# Side-chain swaps in a minibinder against a PAAR domain-containing protein

The target is a PAAR domain-containing protein: MKDATTGREVARLGDTTDHGGEVIEAAPNLTHQGIAVALDGHLVRCPKCGGDFPIIAASRRTHGGVRVAFIGDQTACGATLQQAA

The starting minibinder is: SSNMSPEDRREYRAILAQIEKTRRKIDRLRRKARREGLSKSEERTLESLEAYYRRLLRDKEEFEREVERRARASG

In silico complex, binder last:
């Protein structure tokens, strides 16, 4: 699933950040290739910043009225979600 | 409000749901803080959730103002 504007893939549970963090929360009822998709406000554990920080999703694409997170979106601590390998 | 479009109503309900979910996370951490204290990581998590919660409340207020503005403009 890609953002039509940027071509970036959706963020999913377990995706990493450029801070070495990891997405630890995602939507139980929306999957992409078998892995839950992350939404705005879902938590990312950040070892660099020492806490869990919500995703601030920028895309206007929504699921149930909540913005879907994409690779390239940032968390509240300033980390950037990374392209899956 | 009864004057919202179906799309507006869905968006408003999503904002309210996000507020409630975030409040529950905050409440859980606050209860733990009172009962046994928080780690430094948990303290930072609580602070980030509280900041996000305030943003959600502003989103709700801005949404309500926008809906009201459109209702007045349409007459």
């Amino acid at each position: 699933m890609k953002d039509a504007t940027t071509g970036r893939e959706v963020a999913r549970l377990g995706d990493t950040t450029d801070h070495g963090g990891e997405v630890i929360e995602a939507a139980p009822n929306l999957t992409h290739q078998g892995i839950a998709v992350a939404l705005d406000g879902h938590l990312v554990r950040c070892p660099k910043c020492g806490g869990d920080f919500p995703i601030i999703a920028a895309s206007r694409r929504t699921h149930g009225g909540v913005r879907v997170a994409f690779i390239g979106d940032q968390t509240a601590c300033g980390a950037t979600l990374q392209q899956a390998a | 409000s009864s004057n919202m479009s179906p799309e507006d109503r869905r968006e408003y309900r999503a904002i309210l749901a996000q507020i409630e979910k975030t409040r529950r996370k905050i409440d859980r951490l606050r209860r733990k803080a009172r009962r046994e204290g928080l780690s430094k990581s948990e303290e930072r998590t609580l602070e980030s959730l509280e900041a996000y919660y305030r943003r959600l409340l502003r989103d709700k207020e801005e949404f309500e103002r926008e809906v009201e503005r459109r209702a007045r403009a349409s007459g």

Nothing here is measured: all structures and outcomes are computed predictions.

1. Is a variant with R to E at position 10 and Y to F at position 52 predicted to bind worse than its parent, the best design so far? No, better, and it becomes the new parent. In the binder's first helix, E10 rests against target G64, whereas R10 has no steady partner. In the second helix, F52 gives up tyrosine's hydrogen bond to target D40 but packs against D40, G41, P54 and I56. Binder K21 also gains a hydrogen bond to target H42. Either swap could account for the gain.

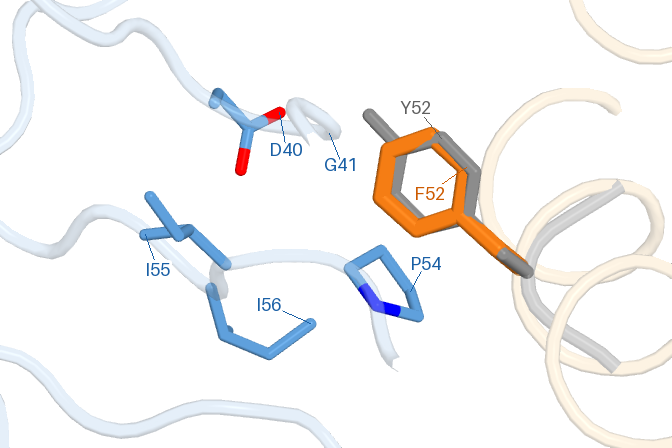
Y to F at position 52, with the old side chain gray, the new one orange, and target D40, G41, P54, I55 and I56 blue. Here and below, any dashes link polar atoms that lie close in one sampled model; some don't hold up in repeat predictions, and the text doesn't count them.

2. Would T to V at position 45, E to A at 47 and R to K at 55 be a step backward? Yes, predicted binding worsens greatly. In the parent, T45 hydrogen-bonds to the backbone of target D52, R55 forms a salt bridge with target D40, and E47 has no lasting contact. The variant cannot be placed reliably on the target, so its contacts offer no explanation.

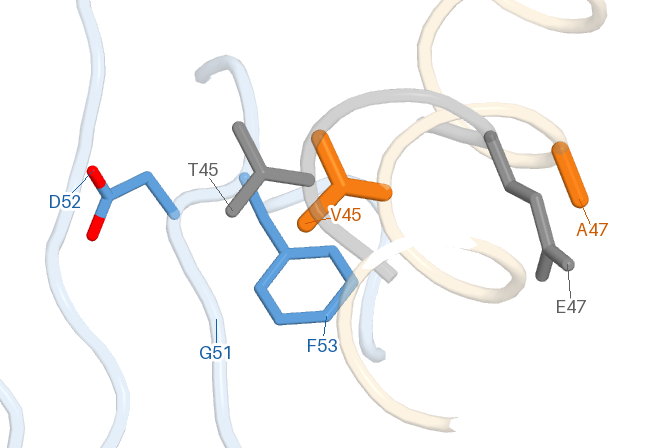
T to V at position 45 and E to A at 47, with target G51, D52 and F53.

3. Is combining E to Y at position 10, T to N at 45 and S to E at 48 harmful or helpful? Very harmful, the prediction suggests, and no dependable binding arrangement emerges. The parent's E10 touches target G64, while its T45 and S48 hydrogen-bond to the backbone of target D52. A long, charged glutamate may fit poorly against that strand, though the other swaps could also be responsible.

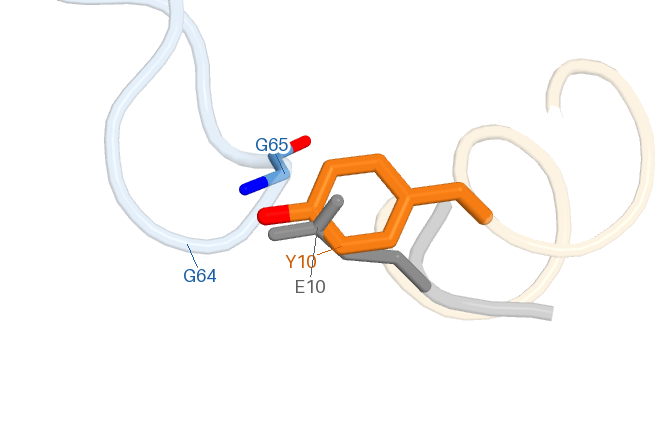
E to Y at position 10, with target G64 and G65.

4. Can E to L at position 10, K to Q at 25 and F to Y at 52 be regarded as beneficial? No, they are predicted to be detrimental. Binder L10 still touches target G64, and Y52 hydrogen-bonds to target D40 and the G41 backbone. However, neutral Q25 cannot keep lysine's salt bridge to target E25, and binder K21 loses target H42. These losses may outweigh the new hydrogen bonds.

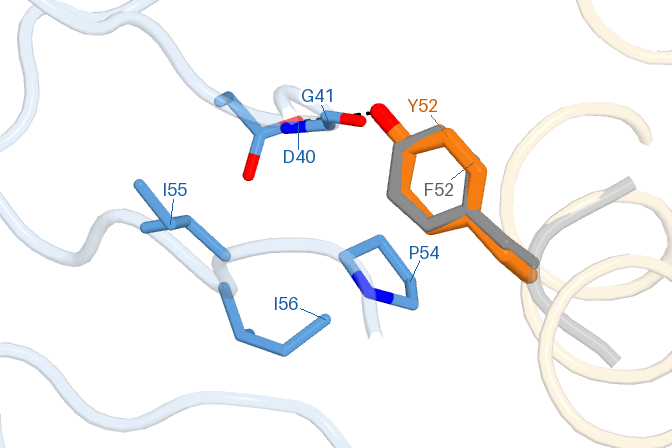
F to Y at position 52, with target D40, G41, P54 and I56.

5. In short, what is the expected effect of E to A at position 7, Q to R at 18 and R to K at 55? They are expected to diminish binding sharply. Binder position 7 has no steady contact either way. Q18 hydrogen-bonds to the backbone of target D40 and touches target V66; R18 instead forms a salt bridge with D40, as K55 also does. The two positive side chains may be competing for one carboxylate.

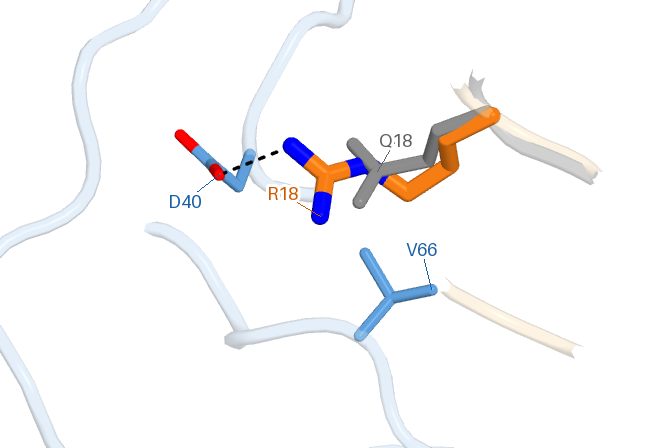
Q to R at position 18, with target D40 and V66.

6. Is a variant with T to V at position 45, S to G at 48 and L to F at 49 predicted to bind worse than the parent? No, better, and all three swaps carry forward. The hydrogen bonds to the backbone of target D52 disappear, but V45 packs against target G51 and F53. F49 lies against target P54, where L49 only grazes target L43. Binder S41 and R44 gain packing on target C49, G50 and F53, although some first-helix contacts lapse. Glycine plausibly lets the helix settle closer, but no swap is tested alone.

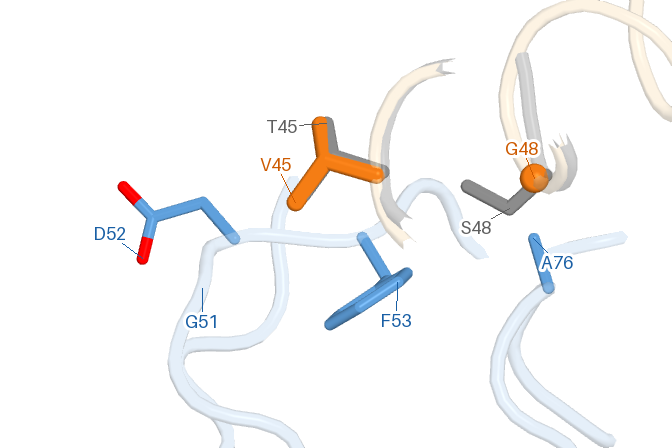
T to V at position 45 and S to G at 48, with target G51, D52, F53 and A76 and the old binder laid onto the new pose.

7. Would K to L at position 21 and F to I at 52 be a step backward for this new parent? Yes, modelled binding worsens. Leucine forfeits K21's salt bridge to target E25. I52 touches target P54 and I56 but misses D40 and G41, perhaps because a branched side chain cannot cover them as a flat ring does. Binder E10, A14 and Q18 lose contacts too.

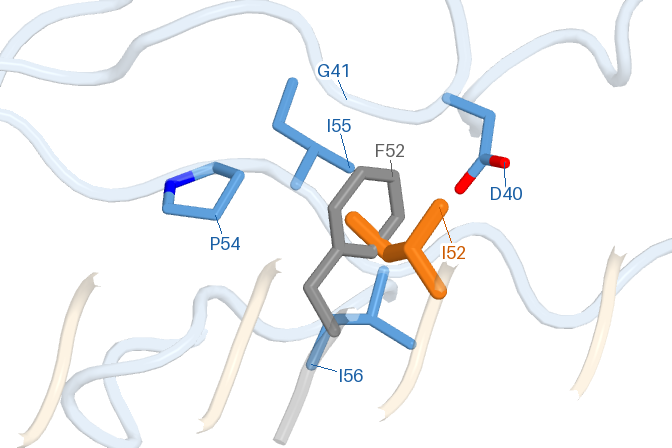
F to I at position 52, with target D40, G41, P54 and I56.

8. Are R to K at position 44, G to A at 48 and R to H at 55 harmful or helpful? Harmful, going by the prediction. K44 keeps the packing on target C49 and F53, while H55 replaces the salt bridge to target D40 with a hydrogen bond. A48 meets target F53 and A76, and binder V45 loses target G51. The added methyl group may nudge the helix out of place.

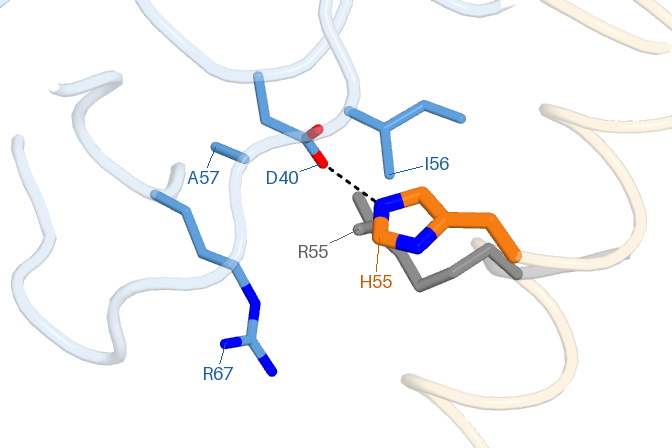
R to H at position 55, with target D40, I56, A57 and R67.

9. Can A to Q at position 14 and R to H at 55 be regarded as beneficial? No, they are predicted to be inconsequential, so the parent stays. Q14 keeps alanine's contact with target G65 and adds V66. H55 hydrogen-bonds to target D40 and retains I56, but loses A57 and R67. Unless Q14 is compensating, histidine is tolerated, which points to binder position 44 or 48 in the previous variant's loss.

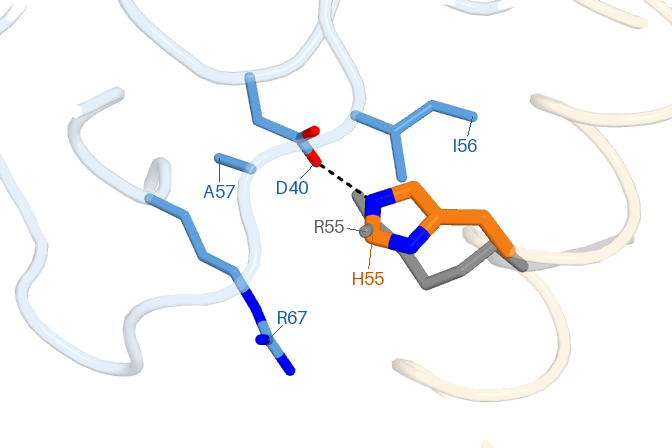
R to H at position 55, beside target D40, I56, A57 and R67.

10. Briefly, what should we expect from Q to R at position 18, E to A at 47 and R to K at 55? They are expected to diminish binding. R18 adds a salt bridge to target D40, K55 keeps most of arginine's contacts, and A47 stays clear of the target. Yet binder A14 loses target G65, and binder K21 loses target E25. As in variant 5, the R18 and K55 pairing seems unfavorable, though their effects cannot be separated.

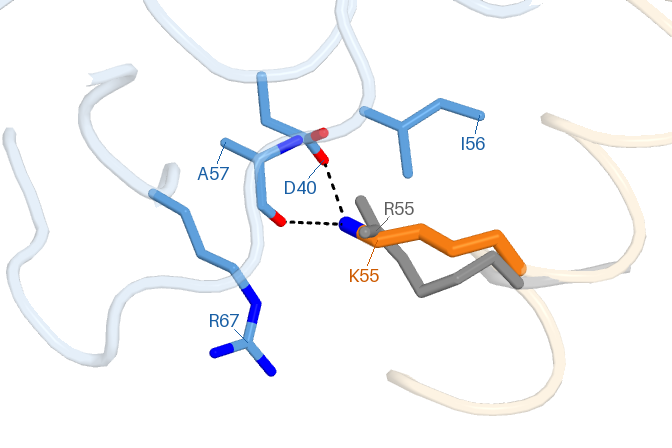
R to K at position 55, with target D40, I56, A57 and R67.

11. Is a variant with E to S at position 11, Q to L at 18 and G to E at 48 predicted to bind worse than the parent? Yes, far worse. Binder position 11 only skims the target either way. L18 touches target D40 and G41 but cannot make glutamine's hydrogen bonds. E48 meets target A76, while binder E10, A14 and S41 lose packing. Both the missing hydrogen bonds and crowding at position 48 are plausible causes.

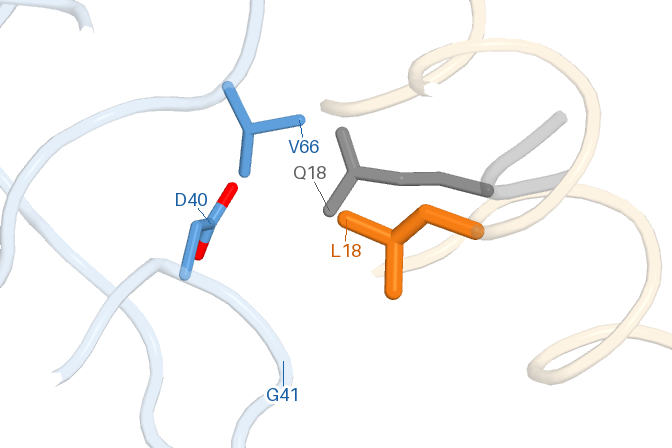
Q to L at position 18, with target D40, G41 and V66.

12. Would F to S at position 52 and D to K at 59 set the binder back? Yes, predicted binding is much poorer, and the variant's placement is uncertain. Serine is probably too small to replace the ring lying on target D40, G41 and P54. The parent's D59 forms a salt bridge with target R67, so lysine could turn attraction into repulsion.

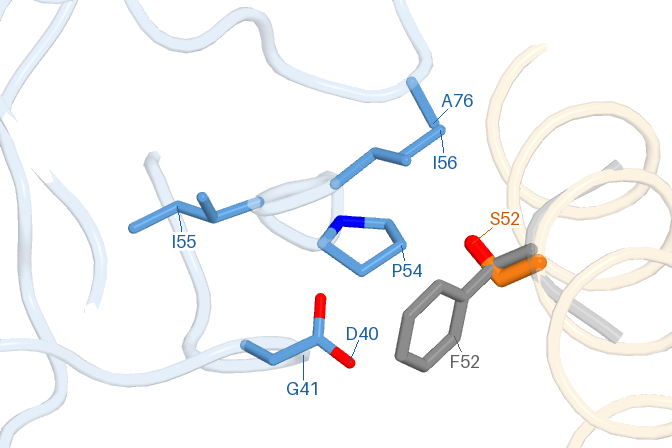
F to S at position 52, with target D40, G41, P54 and I56 and the variant laid onto the parent's pose.

13. Are R to M at position 44 and D to Q at 59 harmful or helpful? Neither, according to the prediction, and the parent is kept. M44 packs against target C49 and F53 as arginine does, suggesting that chain length matters more there than charge. Q59 touches target R67 without the salt bridge, but also removes a negative charge near target D40. Those effects may cancel.

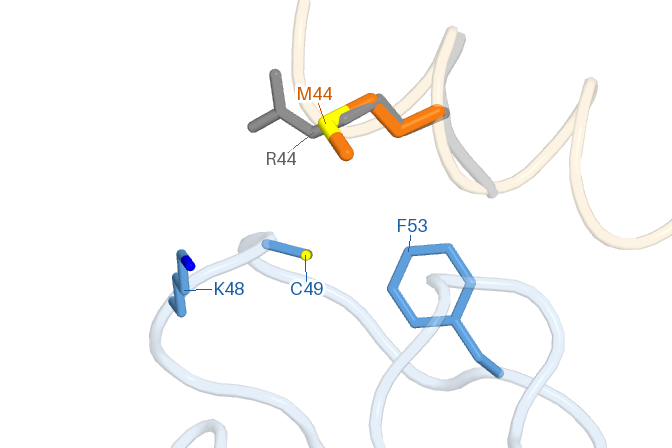
R to M at position 44, with target K48, C49 and F53.

14. Can E to S at position 11 and F to Y at 52 be counted as beneficial? No, computed binding is about the same, and neither is kept. Binder position 11 still just brushes target G65. Y52 retains the ring's packing and adds hydrogen bonds to target D40 and the G41 backbone, while binder Q18 loses its bond to the D40 backbone. The hydroxyl appears to offer no net advantage.

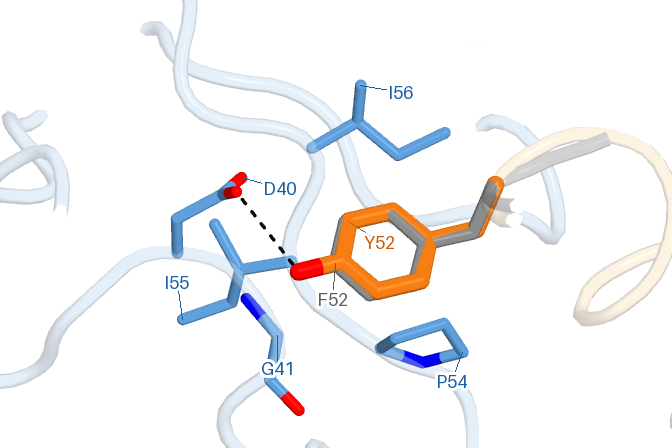
F to Y at position 52, beside target D40, G41, P54 and I56.

15. What is the expected effect of E to R at position 10, V to T at 45 and G to A at 48? They are expected to diminish binding greatly. Packing dwindles to glancing contact between R10 and target G64, and between T45 and target G51 and F53. A48 meets target F53, while binder R55 loses target I56, A57 and R67. As in variant 8, alanine may displace the helix, although both reversions could contribute.

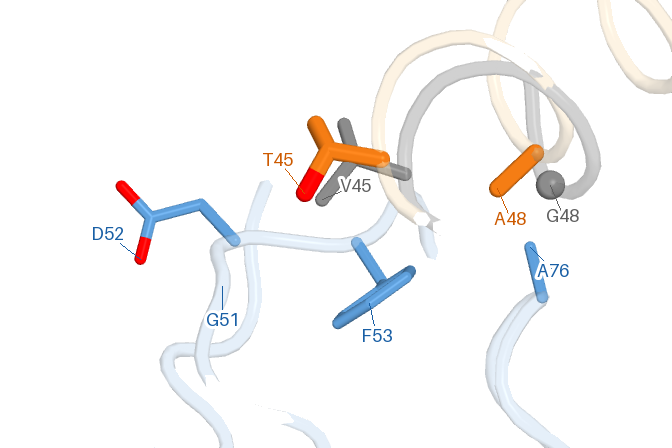
V to T at position 45 and G to A at 48, with target G51, D52, F53 and A76.

16. Is a variant with E to L at position 11, A to G at 14 and D to S at 59 predicted to bind worse than the parent? Yes, worse. L11 gains packing on target T62 and G65, but G14 scarcely reaches the G65 that alanine rests against, and S59 loses the salt bridge to target R67. Binder R55 also loses packing. Glycine may additionally loosen the first helix.

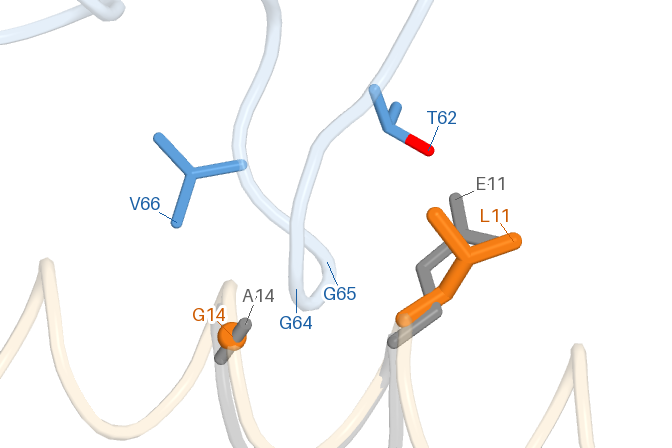
A to G at position 14 and E to L at 11, with target T62, G64, G65 and V66.

The best design overall is variant 6, which carries E10, V45, G48, F49 and F52. It has a confidently modelled interface and is predicted to bind far better than the start: SSNMSPEDREEYRAILAQIEKTRRKIDRLRRKARREGLSKSEERVLEGFEAFYRRLLRDKEEFEREVERRARASG

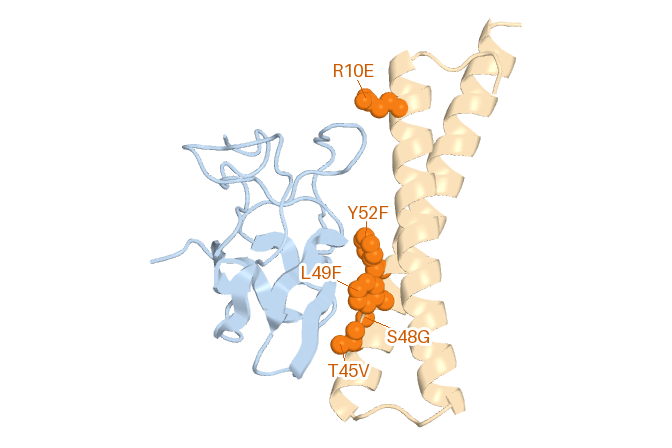
The final complex, with the target pale blue, the binder pale orange and side chains that differ from the start as orange spheres.

The predictions favor a second helix that packs closely along the target strand from G50 to I55. On the binder, that means nonpolar V45, tiny G48 and aromatic rings at 49 and 52. V45, G48 and F49 are supported as a set, since valine also appears without the others in a much poorer variant. Position 52 takes phenylalanine or, in the final design, tyrosine, and position 44 takes a long side chain such as arginine or methionine.

Around target D40, the predictions favor glutamine at binder position 18 and arginine at 55, with histidine apparently tolerated at 55. Binder E10 and A14 rest against target G64 and G65, while binder K21 and D59 pair with target E25 and R67; glutamine also seems acceptable at 59.

On the evidence of combined swaps, the predictions argue against replacing G48 with anything larger, giving up the ring at 52, or placing arginine or leucine at 18, lysine at 55, or lysine or serine at 59. Extra hydrogen bonds or salt bridges to target D40 are no guarantee of better predicted binding.